# Fitting a minibinder to the strands of YqfC

The site on sporulation protein YqfC, from Eubacteriales, poses a problem of mixed chemistry. Its β-strands place oily and aromatic side chains beside acidic ones, with backbone groups available for hydrogen bonding. A binder has to cover the nonpolar surface without stranding a charge away from water.

Target sequence: MKNPVKNRKKDVEMLADSIGIPGTSVSLPVLTLIGNKEMYIENIKSIMEYDDTCVKVLTRRGVVYIAGERLDIGYLDEDEISIKGKIIEITFD

Starting binder, 90 residues: MAEIREFTERRKGDLIKITVEYKRKNGEWKKLTALYNLKKKKIWLFYGGKSIPLSENTFVELPPGATEEEAIERMKELLEEAIEELEEEE

Predicted structure:
């Protein structure tokens, strides 16, 4: 027979599952590079700047700066972006 | 009014890009760019590379039934509105 005191522990575990479920880790920005010619960034907040030498992307962890040559956007949606061109430097702020 | 040159429309995969150059009062040419995601029906706007907020978000969403032609027209409207706003700030 389960003791009523264990209901309190079970409630905490259920709360942790409802708020601590993978959503926290899923909302972090995810960067995927295909060599130095293409990259994808998932879970972005917005694109801040874009030209042929620089792309700046706002994330939950700050701004990601991408420097390069002949940069262009291959895909853009509210929460993800792909960047094509010659990627030279990626800086996290 | 605003002196405008080059009005380039390019389709690249799932994106349409429209670029306009606008001459500021100080004689400097600046580029505005609109990007449209054909599948998600969202438009972003940039001035000198910097994102311009179009609402509470950085993009405007078109109705699901919007045609490509309607989207291009909306992109041009947004570019023109942005230029008018920039002229007032000069």
């Amino acid at each position: 027979m389960k003791n009523p005191v264990k209901n309190r522990k079970k409630d905490v575990e259920m709360l942790a599952d409802s708020i601590g479920i993978p959503g926290t880790s899923v909302s972090l920005p995810v960067l995927t590079l295909i060599g130095n010619k293409e990259m994808y960034i998932e879970n972005i907040k917005s694109i801040m700047e874009y030209d042929d030498t620089c792309v700046k992307v706002l994330t939950r962890r700050g701004v990601v700066y991408i420097a390069g040559e002949r940069l262009d956007i291959g895909y853009l949606d509210e929460d993800e972006i792909s960047i094509k061109g010659k990627i030279i430097e990626i800086t996290f702020d | 009014m605003a002196e405008i040159r080059e009005f380039t429309e390019r389709r690249k995969g799932d994106l349409i890009k429209i670029t306009v150059e606008y001459k500021r009062k100080n004689g400097e040419w600046k580029k505005l760019t609109a990007l449209y995601n054909l599948k998600k029906k969202k438009i972003w706007l940039f001035y000198g590379g910097k994102s311009i907020p179009l609402s509470e978000n950085t993009f405007v969403e078109l109705p699901p039934g919007a045609t490509e032609e309607e989207a291009i027209e909306r992109m041009k409207e947004l570019l023109e509105e942005a230029i008018e706003e920039l002229e007032e700030e000069e």

All structures and changes in binding described here come from computation, not experiment. Each round makes substitutions in the current lead, the best binder so far. They come in pairs, so neither can take sole credit or blame.

## Round 1: L35F and S51A

Binder Leu35, in strand 3, rests against target Tyr50. Loop residue Ser51 touches target Met48 and hydrogen-bonds to the backbones of Ile47 and Met48.

The takeaway for this pair is that predicted binding improves, and it becomes the current lead. Phe35 reaches target Ile73 as well as Tyr50, while binder Phe46 gains contact with target Glu49. Ala51 gives up the Ile47 bond but keeps its hold on Met48. Broader nonpolar coverage plausibly outweighs that loss.

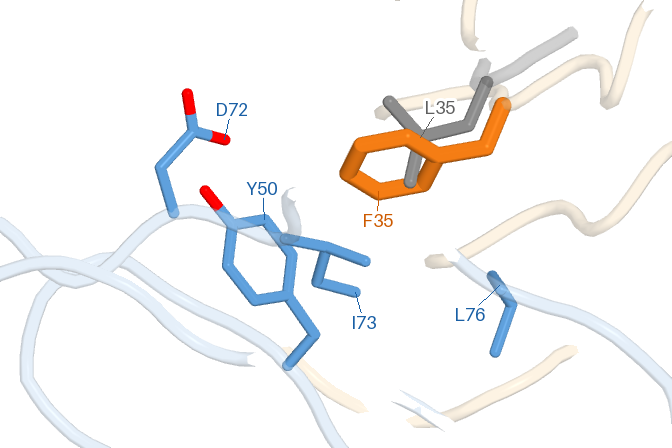
L35F beside target Tyr50, Asp72, Ile73 and Leu76, with the old side chain gray, the new one orange and target residues blue. Only one of the repeated predictions is pictured each time, with dashes for its possible hydrogen bonds; the text counts only contacts that most of the models share.

## Round 2: K12R and Y22W

Neither Lys12, in binder strand 1, nor Tyr22, in strand 2, touches the target consistently.

The binder bearing both substitutions is predicted to engage the target less tightly than the current lead, which stays. Arg12 forms a salt bridge with target Asp72 but also approaches target Lys84, whose like charge may cancel the benefit. Trp22 remains off the interface.

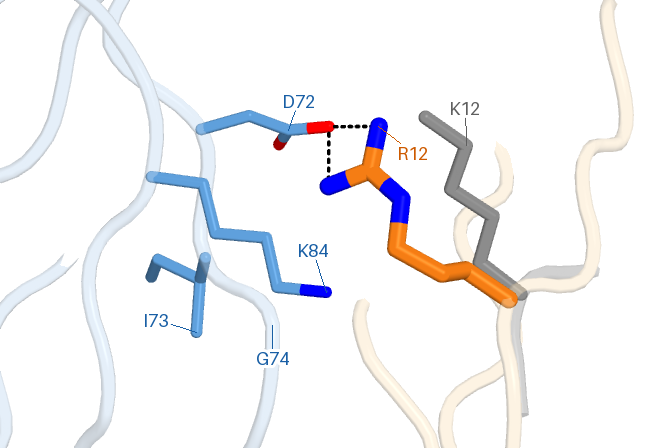
K12R near target Asp72, Ile73, Gly74 and Lys84.

## Round 3: L15I and E56Q

Leu15, in binder strand 2, leans on target Ile73, while Glu56 occupies a loop without lasting target contact.

Modelled against the target, this variant shows a large loss in affinity and is dropped. Ile15 meets target Tyr75 instead of Ile73, and Gln56 touches nothing steadily. Isoleucine branches closer to the backbone than leucine, which may leave Ile73 less well covered.

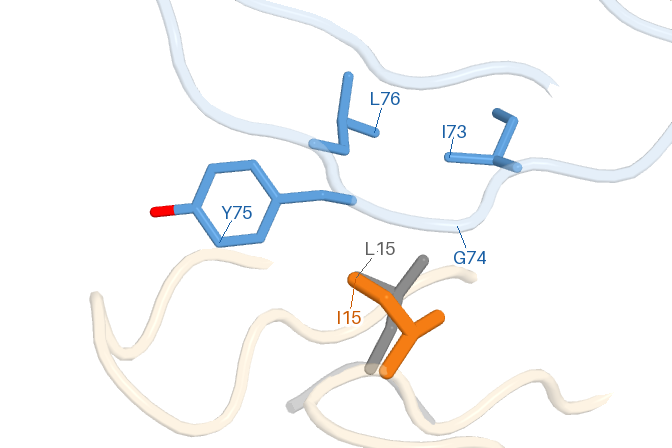
L15I with target Ile73, Gly74, Tyr75 and Leu76.

## Round 4: F35Y and K50Q

Binder Phe35 spans target Tyr50 and Ile73, and the binder's loop residue Lys50 lies along target Glu49.

Compared with the current lead, these substitutions produce much looser predicted binding and are discarded. No reliable bound arrangement emerges, so the new contacts are unknown. Tyrosine may push a hydroxyl into a nonpolar patch, and glutamine removes a positive charge beside an acid.

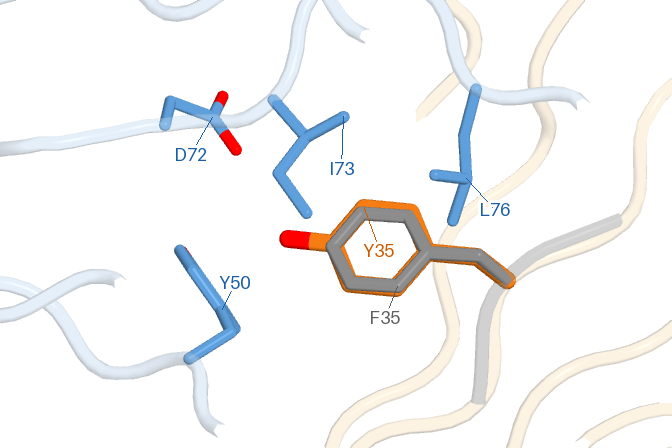
F35Y laid onto the earlier design's pose, with target Tyr50, Asp72, Ile73 and Leu76.

## Round 5: K40Y and F59Y

Both positions lie in binder loops. Lys40 rests on target Asp77 and forms a salt bridge with it, while Phe59 touches target Glu78.

With these tyrosines, the binder is expected to bind far less avidly, so the lead stands. Its placement on the target becomes uncertain. Tyr40 cannot supply a salt bridge, a plausible cost at this acidic end of the site, though Tyr59 may contribute.

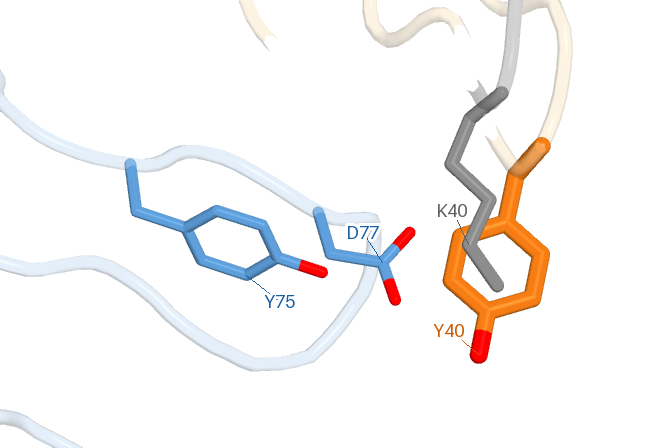
K40Y beside target Tyr75 and Asp77.

## Round 6: K50I and E56W

Binder Lys50 contacts target Glu49, whereas Glu56 has no regular partner on the target.

Here the takeaway is that computed binding deteriorates sharply, and neither change is kept. Ile50 still touches Glu49, and Trp56 stays out of contact. Binder Phe46 loses Glu49 as Phe35 gains target Leu76. As in round 4, removing the positive charge near Glu49 may matter.

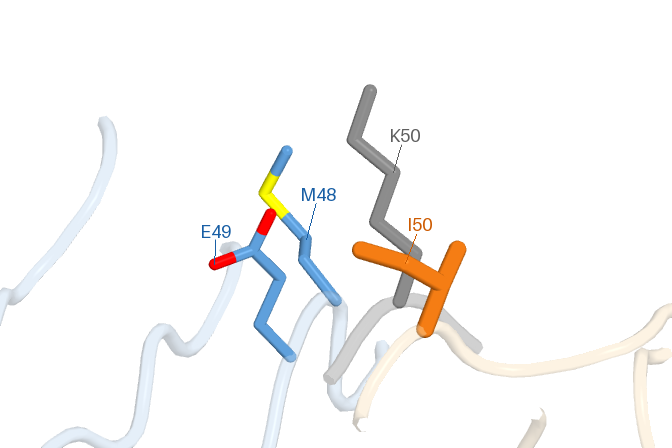
K50I next to target Met48 and Glu49.

## Round 7: K17A and N37G

Lys17, in binder strand 2, lies against target Tyr50, hydrogen-bonds to it and forms a salt bridge with Asp72. Asn37, in strand 3, hydrogen-bonds to the backbone of target Leu76.

The binder carrying this pair engages the target far less tightly than the current lead in the prediction, and is set aside. It finds no dependable docking position, probably because alanine and glycine lack the side-chain groups that make those polar links.

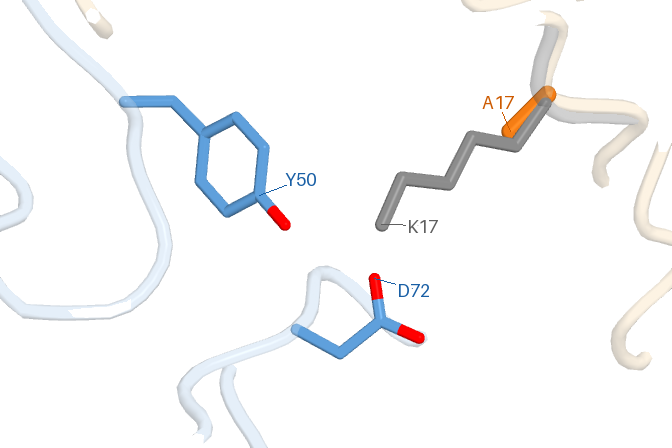
K17A superimposed on the earlier design's pose, with target Tyr50 and Asp72.

## Round 8: A2P and Y47V

Ala2 sits in the binder's opening loop and Tyr47 in strand 4, both without steady target contact.

This variant shows a large gain in predicted affinity and becomes the current lead. Neither new residue engages the target, although binder Leu15 now reaches target Tyr75 alongside Ile73. The contacts hardly explain so large an effect. Valine favors β-strands and might steady the one carrying binder Trp44 and Phe46.

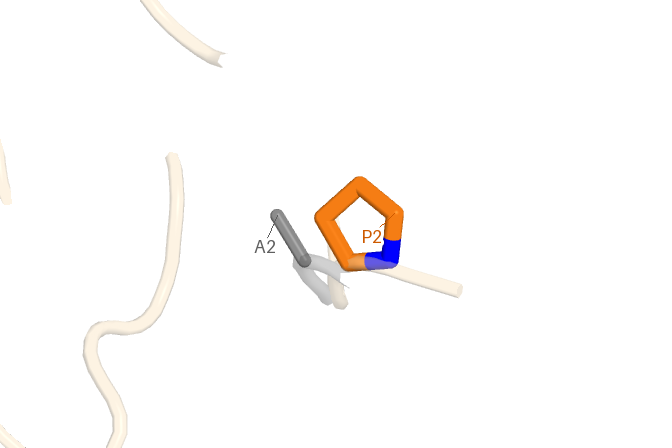
A2P, with no target residue close enough to be drawn.

## Round 9: R10L and N37D

Arg10, in binder strand 1, forms a salt bridge with target Asp72 and a hydrogen bond to the Ile73 backbone. Binder Asn37 bonds to the backbone of target Leu76.

Relative to the current lead, the pair produces much looser modelled binding and is rejected. The complex is too uncertain to read. Leucine cannot make arginine's polar links, while aspartate loses asparagine's hydrogen-bond donor and brings negative charge near target Asp77.

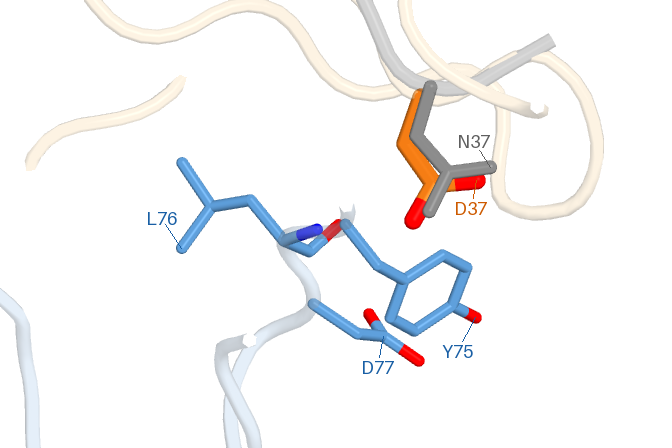
N37D placed on the earlier design's pose, with target Tyr75, Leu76 and Asp77.

## Round 10: R10H and F59L

Binder Arg10 links to target Asp72 and Ile73, and Phe59 rests against target Glu78.

With these substitutions, the binder is predicted to bind far less avidly, leaving the lead unchanged. His10 makes no lasting contact and Leu59 only grazes Glu78. Binder Lys40 and Lys42 lose their salt bridges to target Asp77, and Lys17 no longer lies against Tyr50. The phenyl ring may help seat the acidic end of the site.

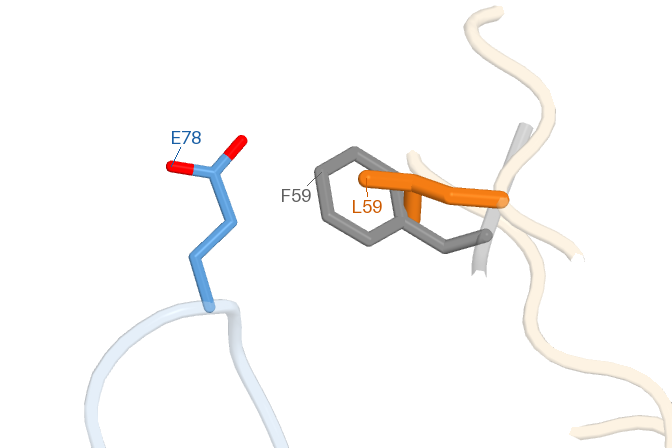
F59L near target Glu78.

## Round 11: R5G and T33I

Arg5 lies in a binder loop with no steady target contact. Thr33, in strand 3, just brushes target Tyr50.

The takeaway is improved predicted binding, and this variant takes over as the current lead. Ile33 settles against Tyr50, while binder Lys17 stops leaning on that ring but keeps its hydrogen bond. Gly5 stays off the interface. Trading a hydroxyl for more hydrocarbon probably suits the aromatic surface.

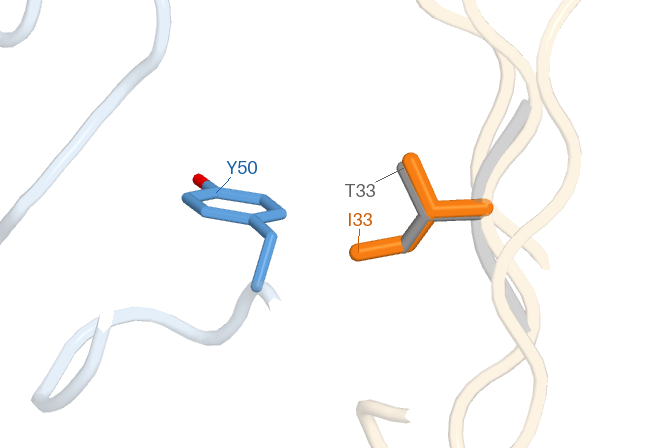
T33I beside target Tyr50.

## Round 12: I43V and L86V

Ile43 belongs to binder strand 4 and Leu86 to its helix, and neither holds a target contact.

The binder bearing these valines is computed to engage the target less tightly than the current lead, and is not kept. Neither valine reaches the target, so contacts offer no explanation. Smaller side chains might loosen the binder's own fold.

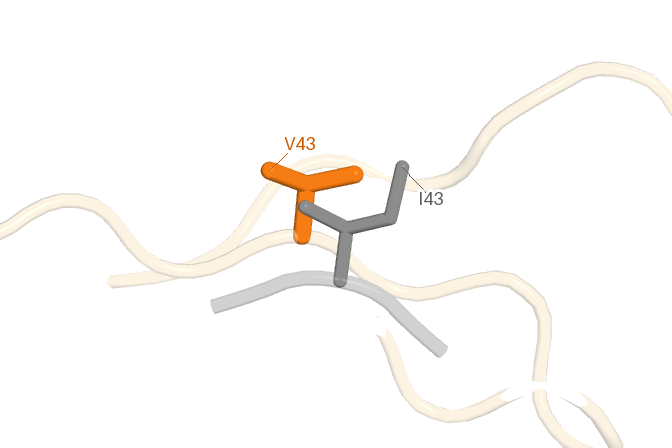
I43V, with no target residue near enough to show.

## Round 13: F35L and N37K

In binder strand 3, Phe35 covers target Tyr50 and Ile73, and Asn37 bonds to the Leu76 backbone.

This variant suffers a large loss in modelled affinity and is dropped. Leu35 keeps Tyr50 but loses Ile73. Lys37 preserves the backbone bond and adds contact with target Leu76 and Asp77, yet binder Phe59 leaves target Glu78. Lost nonpolar coverage fits round 1, and the longer lysine may also disturb the fit.

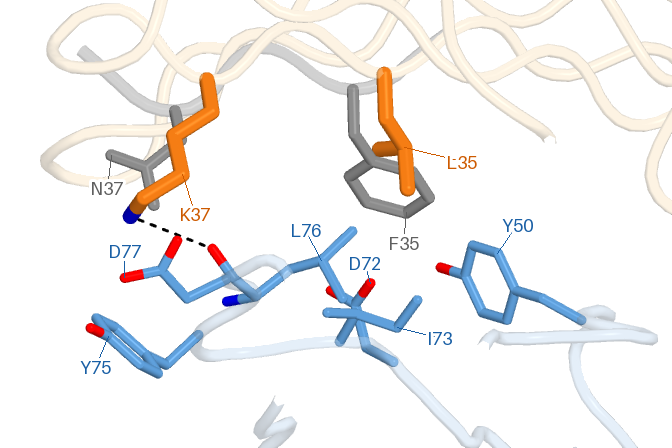
N37K and F35L with target Tyr50, Asp72, Ile73, Tyr75, Leu76 and Asp77.

## Round 14: G65D and I72V

The binder's Gly65, in a loop, and Ile72, in the helix, have no consistent target partners.

These substitutions produce predicted binding about equivalent to that of the current lead, which is retained. Both new residues remain off the interface, and the fold presumably accommodates them.

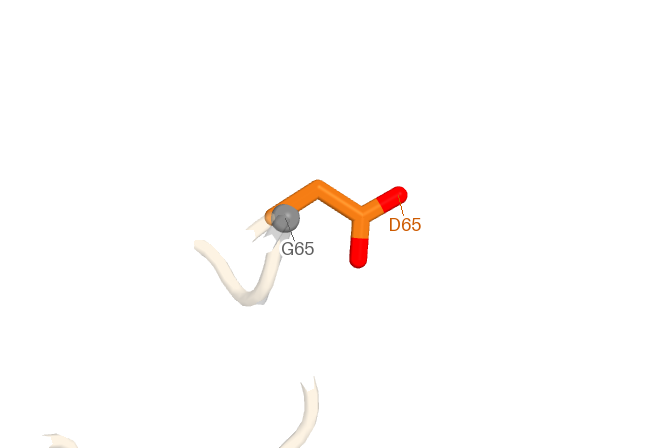
G65D, with no target residue within drawing range.

## Round 15: K17R and F35E

Binder Lys17 hydrogen-bonds to target Tyr50 and pairs with Asp72, while Phe35 contacts Tyr50 and Ile73.

With this pair, the binder is expected to bind much less avidly, and the lead stays. No trustworthy complex emerges. Glutamate puts a charge on a nonpolar patch near target Asp72, a likely penalty. Arginine preserves lysine's charge, but its own effect cannot be separated.

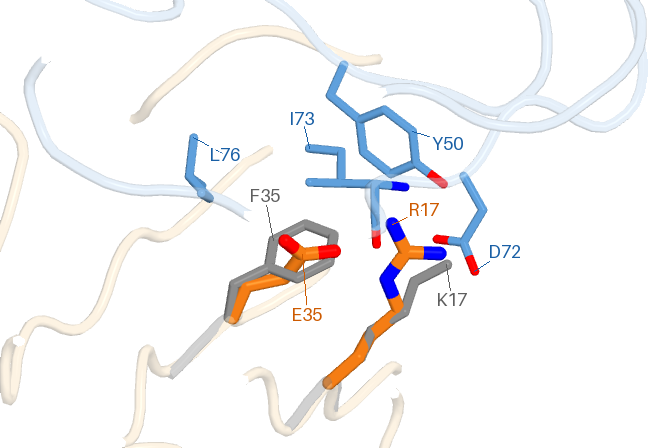
F35E and K17R laid onto the earlier design's pose, with target Tyr50, Asp72, Ile73 and Leu76.

## Round 16: F35W and F59N

Binder Phe35 bridges target Tyr50 and Ile73, and Phe59 meets target Glu78.

The takeaway for these substitutions is a steep deterioration in computed binding, so both are discarded. The binder's position cannot be assigned with confidence. Tryptophan may be too bulky for the space phenylalanine fills, and asparagine offers Glu78 much less surface.

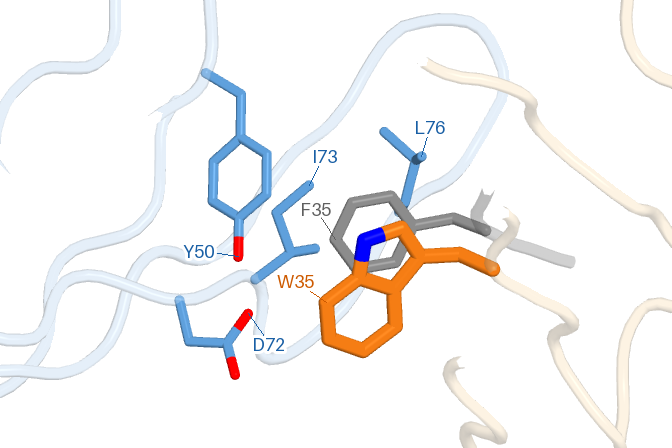
F35W among target Tyr50, Asp72, Ile73 and Leu76.

## Round 17: K12R and F46A

Binder Lys12 has no steady target contact. Phe46, in strand 4, lies across target Ile47, Glu49 and Tyr50.

The binder bearing this pair is predicted to engage the target far less tightly than the current lead, which remains. No well-defined bound state appears. Removing the ring probably leaves a gap against the target strand, although K12R also featured in the setback of round 2.

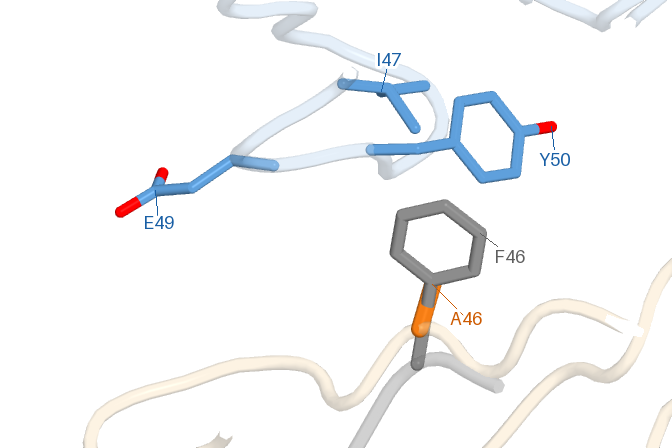
F46A overlaid on the earlier design's pose, with target Ile47, Glu49 and Tyr50.

## Round 18: R10E and K50R

Binder Arg10 ties to target Asp72 and the Ile73 backbone, and Lys50 runs along target Glu49.

This variant shows essentially no change in predicted affinity, and the lead is kept. Glu10 sits near the like-charged Asp72, but binder Lys12 takes over the hydrogen bond to Ile73. Arg50 only skims target Met48 and Glu49 while preserving positive charge. These compensations may explain the tolerance, and they suggest that the partner substitutions matter in rounds 9 and 10.

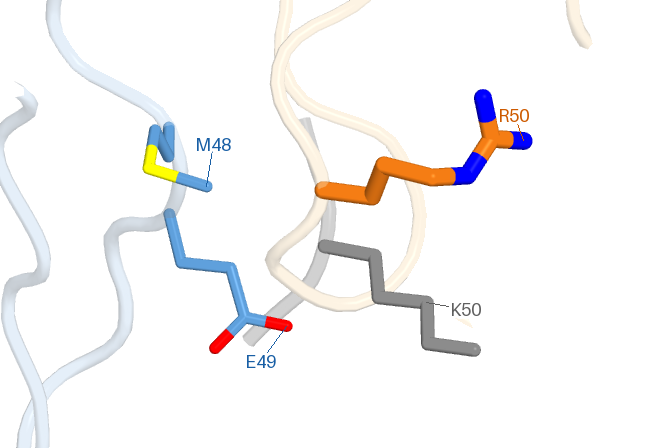
K50R beside target Met48 and Glu49.

## The resulting binder

The best design comes from round 11 and carries A2P, R5G, T33I, L35F, Y47V and S51A. It is predicted to bind far better than the starting binder, with a confidently modelled interface.

Final sequence: MPEIGEFTERRKGDLIKITVEYKRKNGEWKKLIAFYNLKKKKIWLFVGGKAIPLSENTFVELPPGATEEEAIERMKELLEEAIEELEEEE

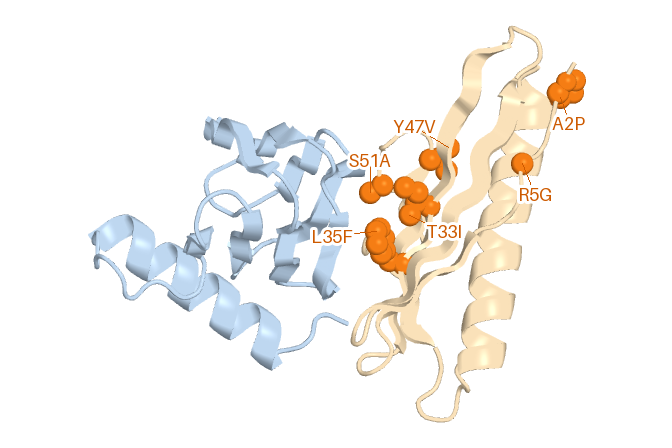
The whole final complex, with the target pale blue, the binder pale orange and side chains that differ from the start as orange spheres.

## What this target wants from a binder

The predictions favor a fitted nonpolar cover over target Tyr50 and Ile73, supplied by binder Leu15, Ile33, Phe35 and Phe46. Position 35 appears to prefer phenylalanine, since designs with leucine, tyrosine, tryptophan or glutamate all fare worse. Binder Trp44 against target Leu76 and Asp77, and Phe59 against Glu78, extend the cover, though Trp44 is never varied.

Around this center, they favor positive side chains facing the target's acids: Lys17 at Asp72, Lys40 and Lys42 at Asp77 and Glu78, and lysine or arginine at binder position 50 near Glu49. Arg10 also pairs with Asp72 but seems replaceable in some settings. Backbone recognition completes the fit, with binder Asn37 bonding to target Leu76, Gly49 to Tyr50 and Ala51 to Met48.

The same predictions argue against polar groups in the nonpolar center, shrinking the contacting rings, stripping charge from the interface lysines and adding positive charge near target Lys84. Positions away from the interface deserve care too, because substitutions there can move computed binding in either direction.